Nanobody substitutions against a Corynebacterium ComF family protein

The nanobody covers a surface of the Corynebacterium ComF family protein made up of a largely hydrophobic strand near the C-terminus, a neighboring helix and the surrounding loops. All structures here are computed models, and the binding outcomes are predicted from them rather than measured.

Target sequence: MSAKERGSGEARRIMGAVFAAAVRRLASDGHIMPPEITPVILIPAPTRSSSRRQRGGDPVTIACDFACSQLPSSSVLPLVRIGGRTRDSAELGASQRRRNLSGHIVPQTEFKRGISDKLRQRCAQATVILVDDVATTGATAAETELVAASLGIRIDMVLVLARA

Starting nanobody: QVQLVESGGGLVQPGGSLRLSCAASGFIFSHHAMNWVRQPPGKGLEWVSGISPGGDSTTYADSVEGRFTIIRDNDKKMVYLQMTSLKTEDTAVYYCARERMYIAALNVPIIQVEGQGTQVTVSS

Folding the sequences together gives this model.
């Protein structure tokens, strides 16, 4: 294993540990139920170039996997991805113009026609947390929440590593 | 579905009192810190007061400390803001809100407005 690959994996493990600690802190401070009582489902926020980084995988998803390994009854649900560009920005409002520069958020291909009743019920009985590494304006979180709602999934909390 | 419904606003004279109410549903109310925020005419949102999930810790903006009291009733899933000694500066739309974002590196929760708010107008 190269030093570069080891350093990248360590960074994702550290990020995952930070997210796990944050989930425990949210529970102890009463923002969410303890994970021992109510399962946690982490939805990684979509990235612009997730398909281009297939060799190392999506860093937020990888960090979520590490976080869930340290939490009871927890799992990762990669619900969304960045889709293609929207219409010309001249036809969009201010909010949509911002999203047009980075694409727009759509369900992962396997969820294009909806989610199973089992998955929907599992999400309904869990604390569902959207996870991202950096928040700028909240537009990604807001758009992801709309997509999740269209699939019948309520997002209870947004957890970010840092704010831009 | 999550709902936060604010009520109790109105027109009142300076020095008067009002009690705002917030009815919560669609989430586990007793497990969330709750806040009041307000939006004065033509201005952005400003934080007013917060209360811990159990109700044992309260915090207030300097501009309202000593005049406003935040109270919660976890059995009824209600948050209240008792306002006294009202000033024209207190004129705003008032929202109750829960913390919806958490910045892990800083241990900082971020408040999100989810309701329609209730108008308080303090005018002589």

Residues are numbered sequentially along each chain, without an antibody numbering scheme. Each design makes one substitution in the reference, the best design so far, which at first is the starting nanobody.

1. The binder with proline in place of Ala104, in CDR3, is a far stronger predicted hit than the reference. Alanine makes a backbone hydrogen bond with target Val160, whereas proline, which has no amide hydrogen, rests against target Ala22 and Leu159. Binder Met101, Ile103 and Ala105 also lose contacts with target Ala135, Ala162 and Leu161, respectively. Hydrophobic packing and a stiffer loop plausibly outweigh these losses. This design becomes the reference.

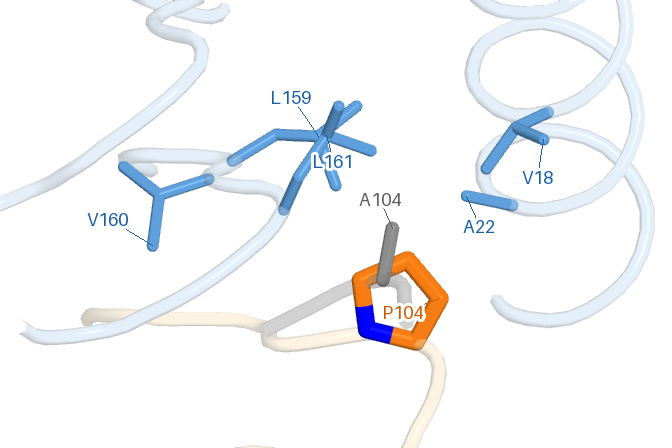
Proline (orange) in place of Ala104 (gray), with target residues including Ala22, Leu159 and Val160 in blue. These views use one predicted model apiece and draw its polar contacts as dashes; a bond that most other predictions lack is treated as absent in the text.

2. With phenylalanine in place of Met101, the binder is predicted to bind far less readily. Methionine lies against Val160 on the target strand, while the variant cannot be placed reliably. A rigid ring may not fit where a flexible chain does. Met101 stays.

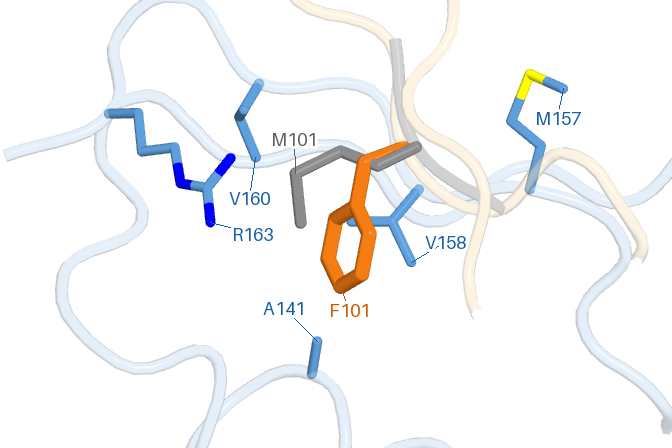
Phenylalanine in place of Met101, with target Met157, Val158 and Val160.

3. Aspartate in place of Met101 severely compromises predicted affinity. The model finds no dependable binding arrangement. A short, charged side chain is probably a poor replacement for methionine against nonpolar target Val160, and the reference is unchanged.

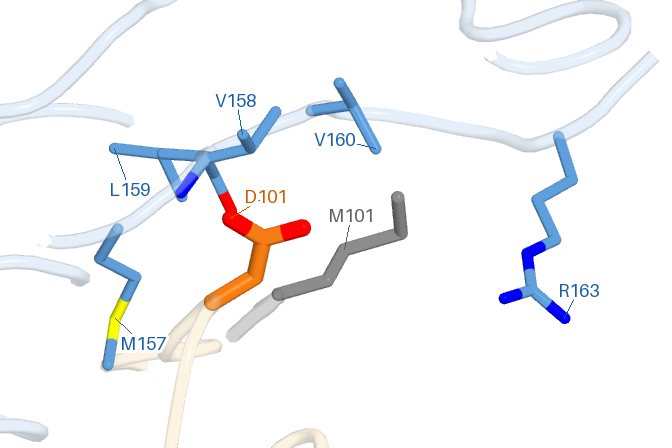
Aspartate in place of Met101, laid onto the earlier design's pose, with target Val158 and Val160.

4. Relative to the reference, glycine in place of Tyr102 makes a much poorer predicted binder. Tyrosine contacts target Ala22, Leu26 and Leu159 while its backbone pairs with target Val158 and Val160. With glycine the complex is uncertain, presumably because the side-chain packing is gone and the backbone is looser. Tyr102 is kept.

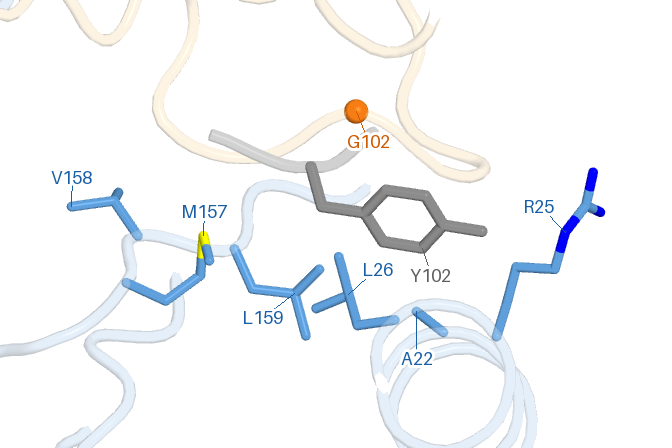
Glycine in place of Tyr102, with target Ala22, Leu26 and Leu159.

5. The binder with threonine in place of Pro104 is a far weaker predicted hit. Proline's fit against target Ala22 and Leu159 gives way to a poorly defined complex. Threonine is more polar and lacks the ring that restrains the backbone, and either difference could matter. Pro104 remains.

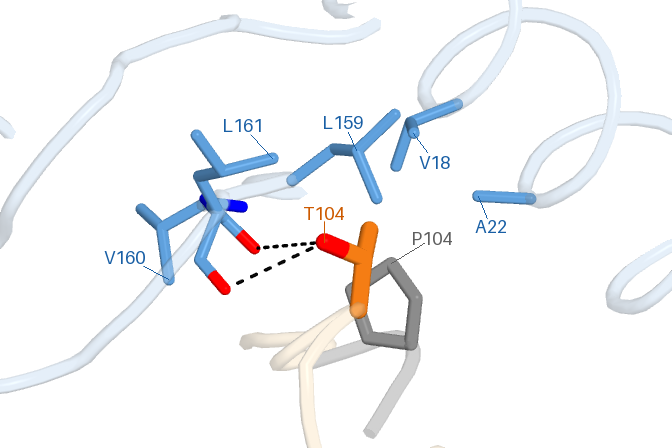
Threonine in place of Pro104, with target Val18, Ala22 and Leu159.

6. With alanine in place of Glu99, the binder is expected to bind about as before. Glutamate lies against target His31 and hydrogen-bonds to it; alanine only grazes target Asp156 and Met157. Binder Ala33, Ser52 and Pro53 lose contacts along target Gly30 to Ile32, but binder Arg98 gains a salt bridge with target Asp156, which may compensate. The reference keeps Glu99.

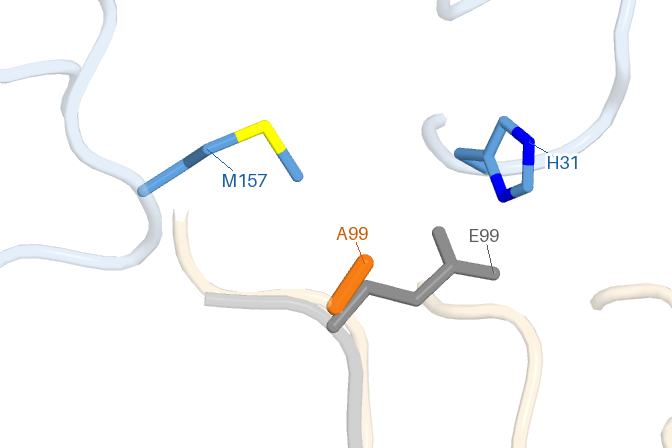
Alanine in place of Glu99, with target His31 and Met157.

7. Threonine in place of Ile28, in CDR1, boosts predicted affinity. Isoleucine brushes target Arg154, and threonine makes similarly faint contact with target Arg154 and Asp156. These contacts explain little, though a small polar group may suit the charged surroundings better. Thr28 is carried forward.

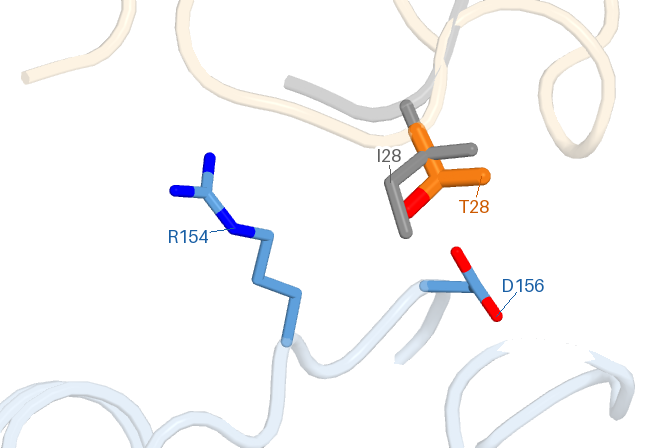
Threonine in place of Ile28, with target Arg154 and Asp156.

8. Leucine in place of Tyr102 makes a much poorer predicted binder than the reference. The variant has no trustworthy placement, whereas tyrosine bridges the target helix at Ala22 and Leu26 and the strand at Leu159. Together with the glycine result, this suggests that the site needs the reach or flat shape of the ring as well as hydrophobicity. Tyr102 stays.

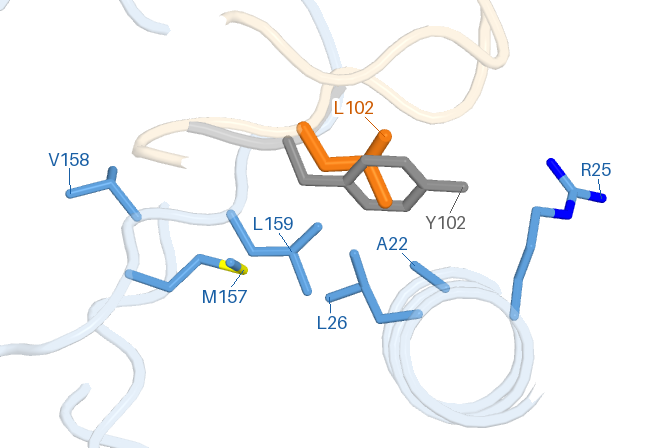
Leucine in place of Tyr102, with target Ala22, Leu26 and Leu159.

9. With arginine in place of Ser30, the binder is predicted to bind more readily. Serine has no lasting contact with the target, while arginine hydrogen-bonds to the backbone of target Ala124. Its length apparently lets CDR1 reach a carbonyl beyond serine's range. This design becomes the reference.

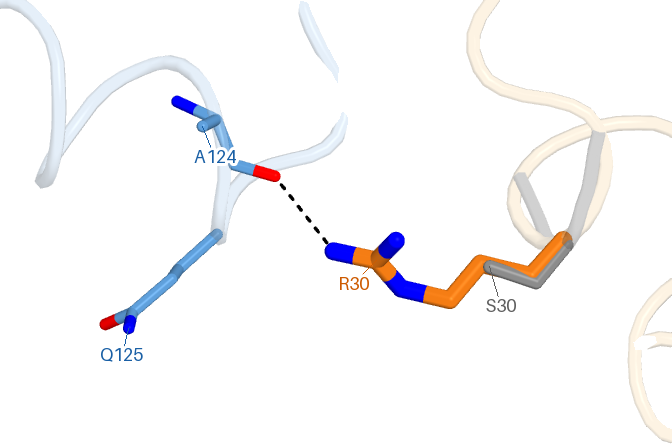
Arginine in place of Ser30, with target Ala124 and Gln125.

10. Arginine in place of binder His31 sharply compromises predicted affinity. Histidine nestles against target Ala126 and Asp156, hydrogen-bonding to Asp156 and to the Ala126 backbone. Arginine still touches Asp156, but bonds instead to the backbone of target Ala124 and Gln125. It seems to overshoot a site that suits the compact ring, and histidine is retained.

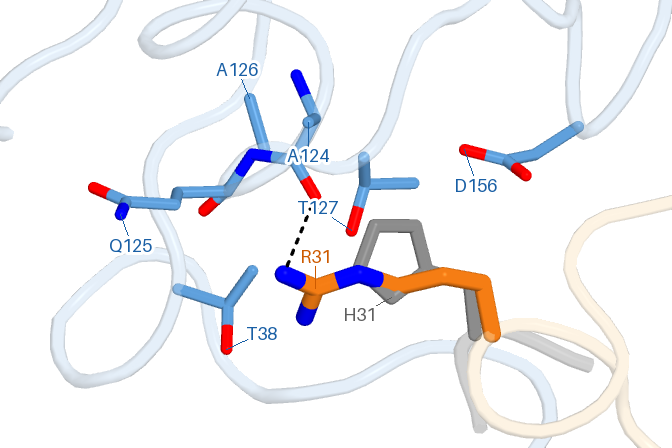
Arginine in place of binder His31, with target Ala124, Gln125, Ala126 and Asp156.

11. Aspartate in place of Met101, now alongside Thr28 and Arg30, again makes a much poorer predicted binder than the reference. Methionine still sits against target Val160, and the variant again lacks a reliable placement. The CDR1 gains apparently cannot offset a charge here, so Met101 stays.

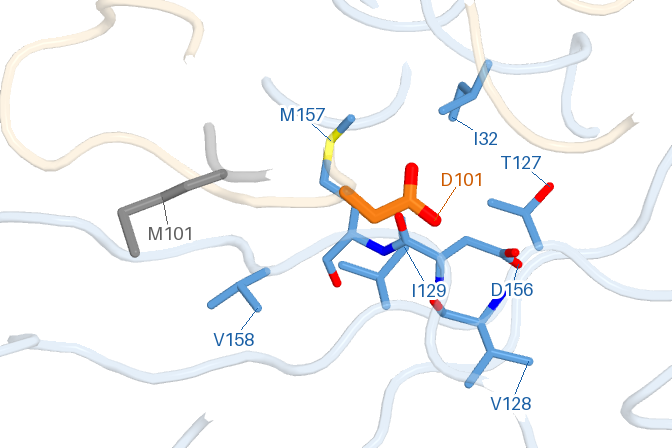
Aspartate in place of Met101, laid onto the earlier design's pose, with target Asp156, Met157 and Val158.

12. The binder with alanine in place of Pro53, in CDR2, is a weaker predicted hit. Proline covers target His31, Ile32 and Met33; alanine keeps the latter two and adds a backbone hydrogen bond with target Gly30. Binder Ala33 gains a backbone bond with target His31, but binder His31 trades packing against target Asp156 for Thr38, and binder Arg30 loses its bond to target Ala124. Proline may therefore help seat CDR1 as well, and it is kept.

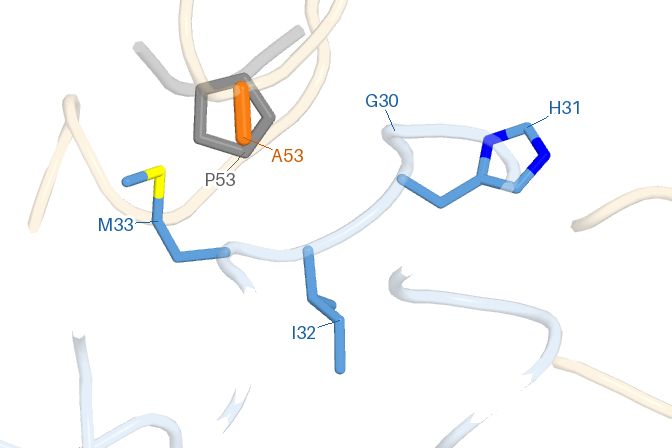
Alanine in place of Pro53, with target Gly30, His31, Ile32 and Met33.

13. With proline in place of Met101, the binder is expected to bind far less readily. No convincing complex emerges to preserve methionine's contact with target Val160. Proline may distort the stretch that pairs with the target strand, although the phenylalanine and aspartate results also point to a need for methionine's flexible, nonpolar chain. The reference stands.

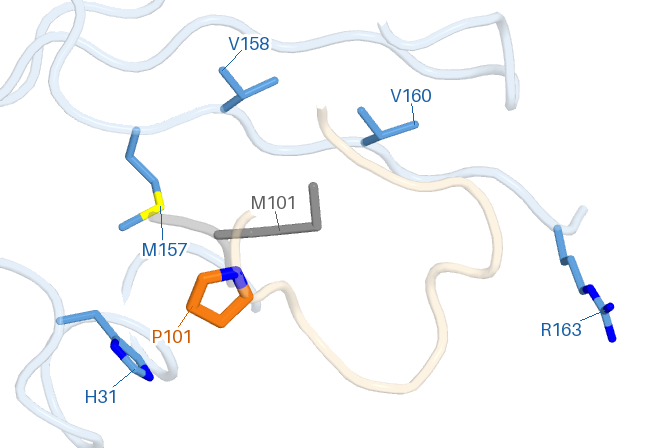
Proline in place of Met101, with target Met157, Val158 and Val160.

14. Tyrosine in place of Phe27 compromises predicted affinity. Either ring only skims target Arg154, and the backbone of binder Gly26 gains a hydrogen bond to that arginine. The contacts do not account for the decline. Phe27 remains.

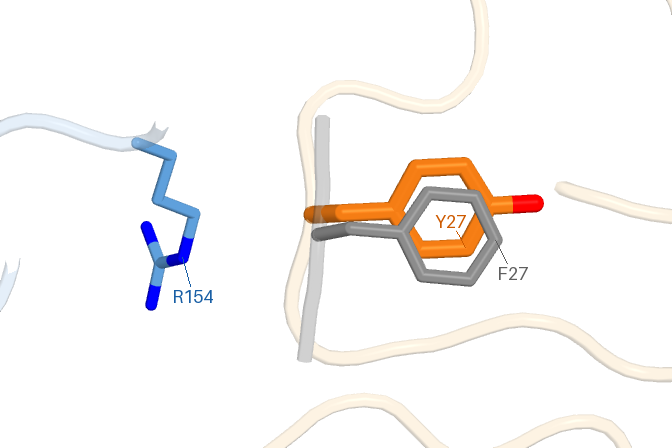
Tyrosine in place of Phe27, with target Arg154.

15. Relative to the reference, proline in place of Gly26 makes a much poorer predicted binder. Glycine's light touch on target Arg154 disappears. Binder Thr28 gains a hydrogen bond to that arginine, and binder His31 picks up target Thr38 and Gln125. However, the same histidine loses its bond and packing with target Asp156, and binder Arg30 lets go of target Ala124. Proline's restricted backbone probably reshapes CDR1, and Gly26 is kept.

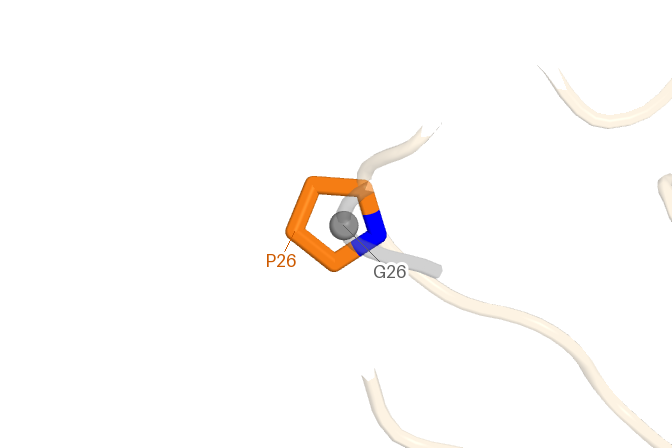
Proline in place of Gly26, with the old binder laid onto the new pose and no target residue near enough to draw.

16. The binder with threonine in place of Ser52 is a weaker predicted hit. Both residues sit against target Gly30, and binder His31 gains contact with target Thr38. The contacts give no clear cause, though the extra methyl group may crowd a close approach. Ser52 stays.

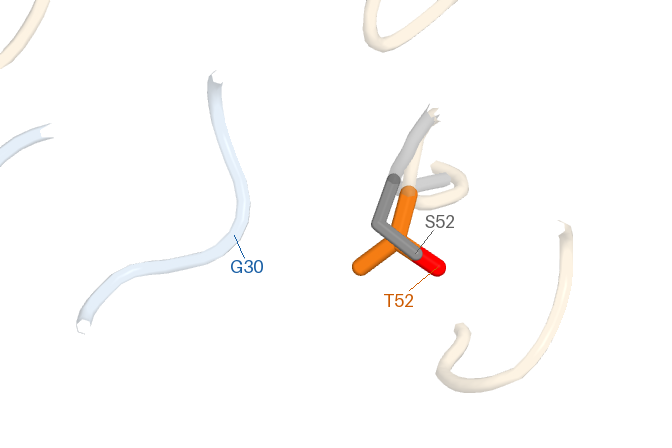
Threonine in place of Ser52, with target Gly30.

The best design overall is design 9, with threonine in place of Ile28, arginine in place of Ser30 and proline in place of Ala104. It ranks far above the start in predicted binding, and its interface is modeled with confidence.

Final nanobody: QVQLVESGGGLVQPGGSLRLSCAASGFTFRHHAMNWVRQPPGKGLEWVSGISPGGDSTTYADSVEGRFTIIRDNDKKMVYLQMTSLKTEDTAVYYCARERMYIPALNVPIIQVEGQGTQVTVSS

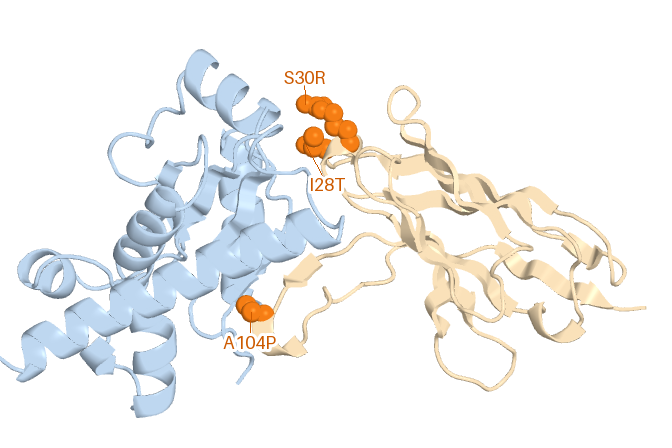
The whole final complex, with the target pale blue, the binder pale orange and the side chains that differ from the start as orange spheres.

The predictions favor a binder whose CDR3 pairs with the target strand at Val158 and Val160 through the backbone of Arg100 and Tyr102, with Arg100 also forming a salt bridge to target Glu145. Along this stretch they favor flexible, nonpolar methionine at 101, aromatic tyrosine at 102 and rigid proline at 104, the last two lying against target Ala22 and Leu159. Position 99 is more forgiving and tolerates alanine.

In CDR1, the predictions favor small, polar threonine at 28, a long hydrogen-bond donor at 30 to reach target Ala124, and compact histidine at 31 against target Ala126 and Asp156. In CDR2 they favor serine at 52 and proline at 53 against the target loop from Gly30 to Met33. They weigh most heavily against aspartate, phenylalanine or proline at 101, glycine or leucine at 102, threonine at 104, arginine at 31 and proline at 26, and less heavily against tyrosine at 27, threonine at 52 and alanine at 53.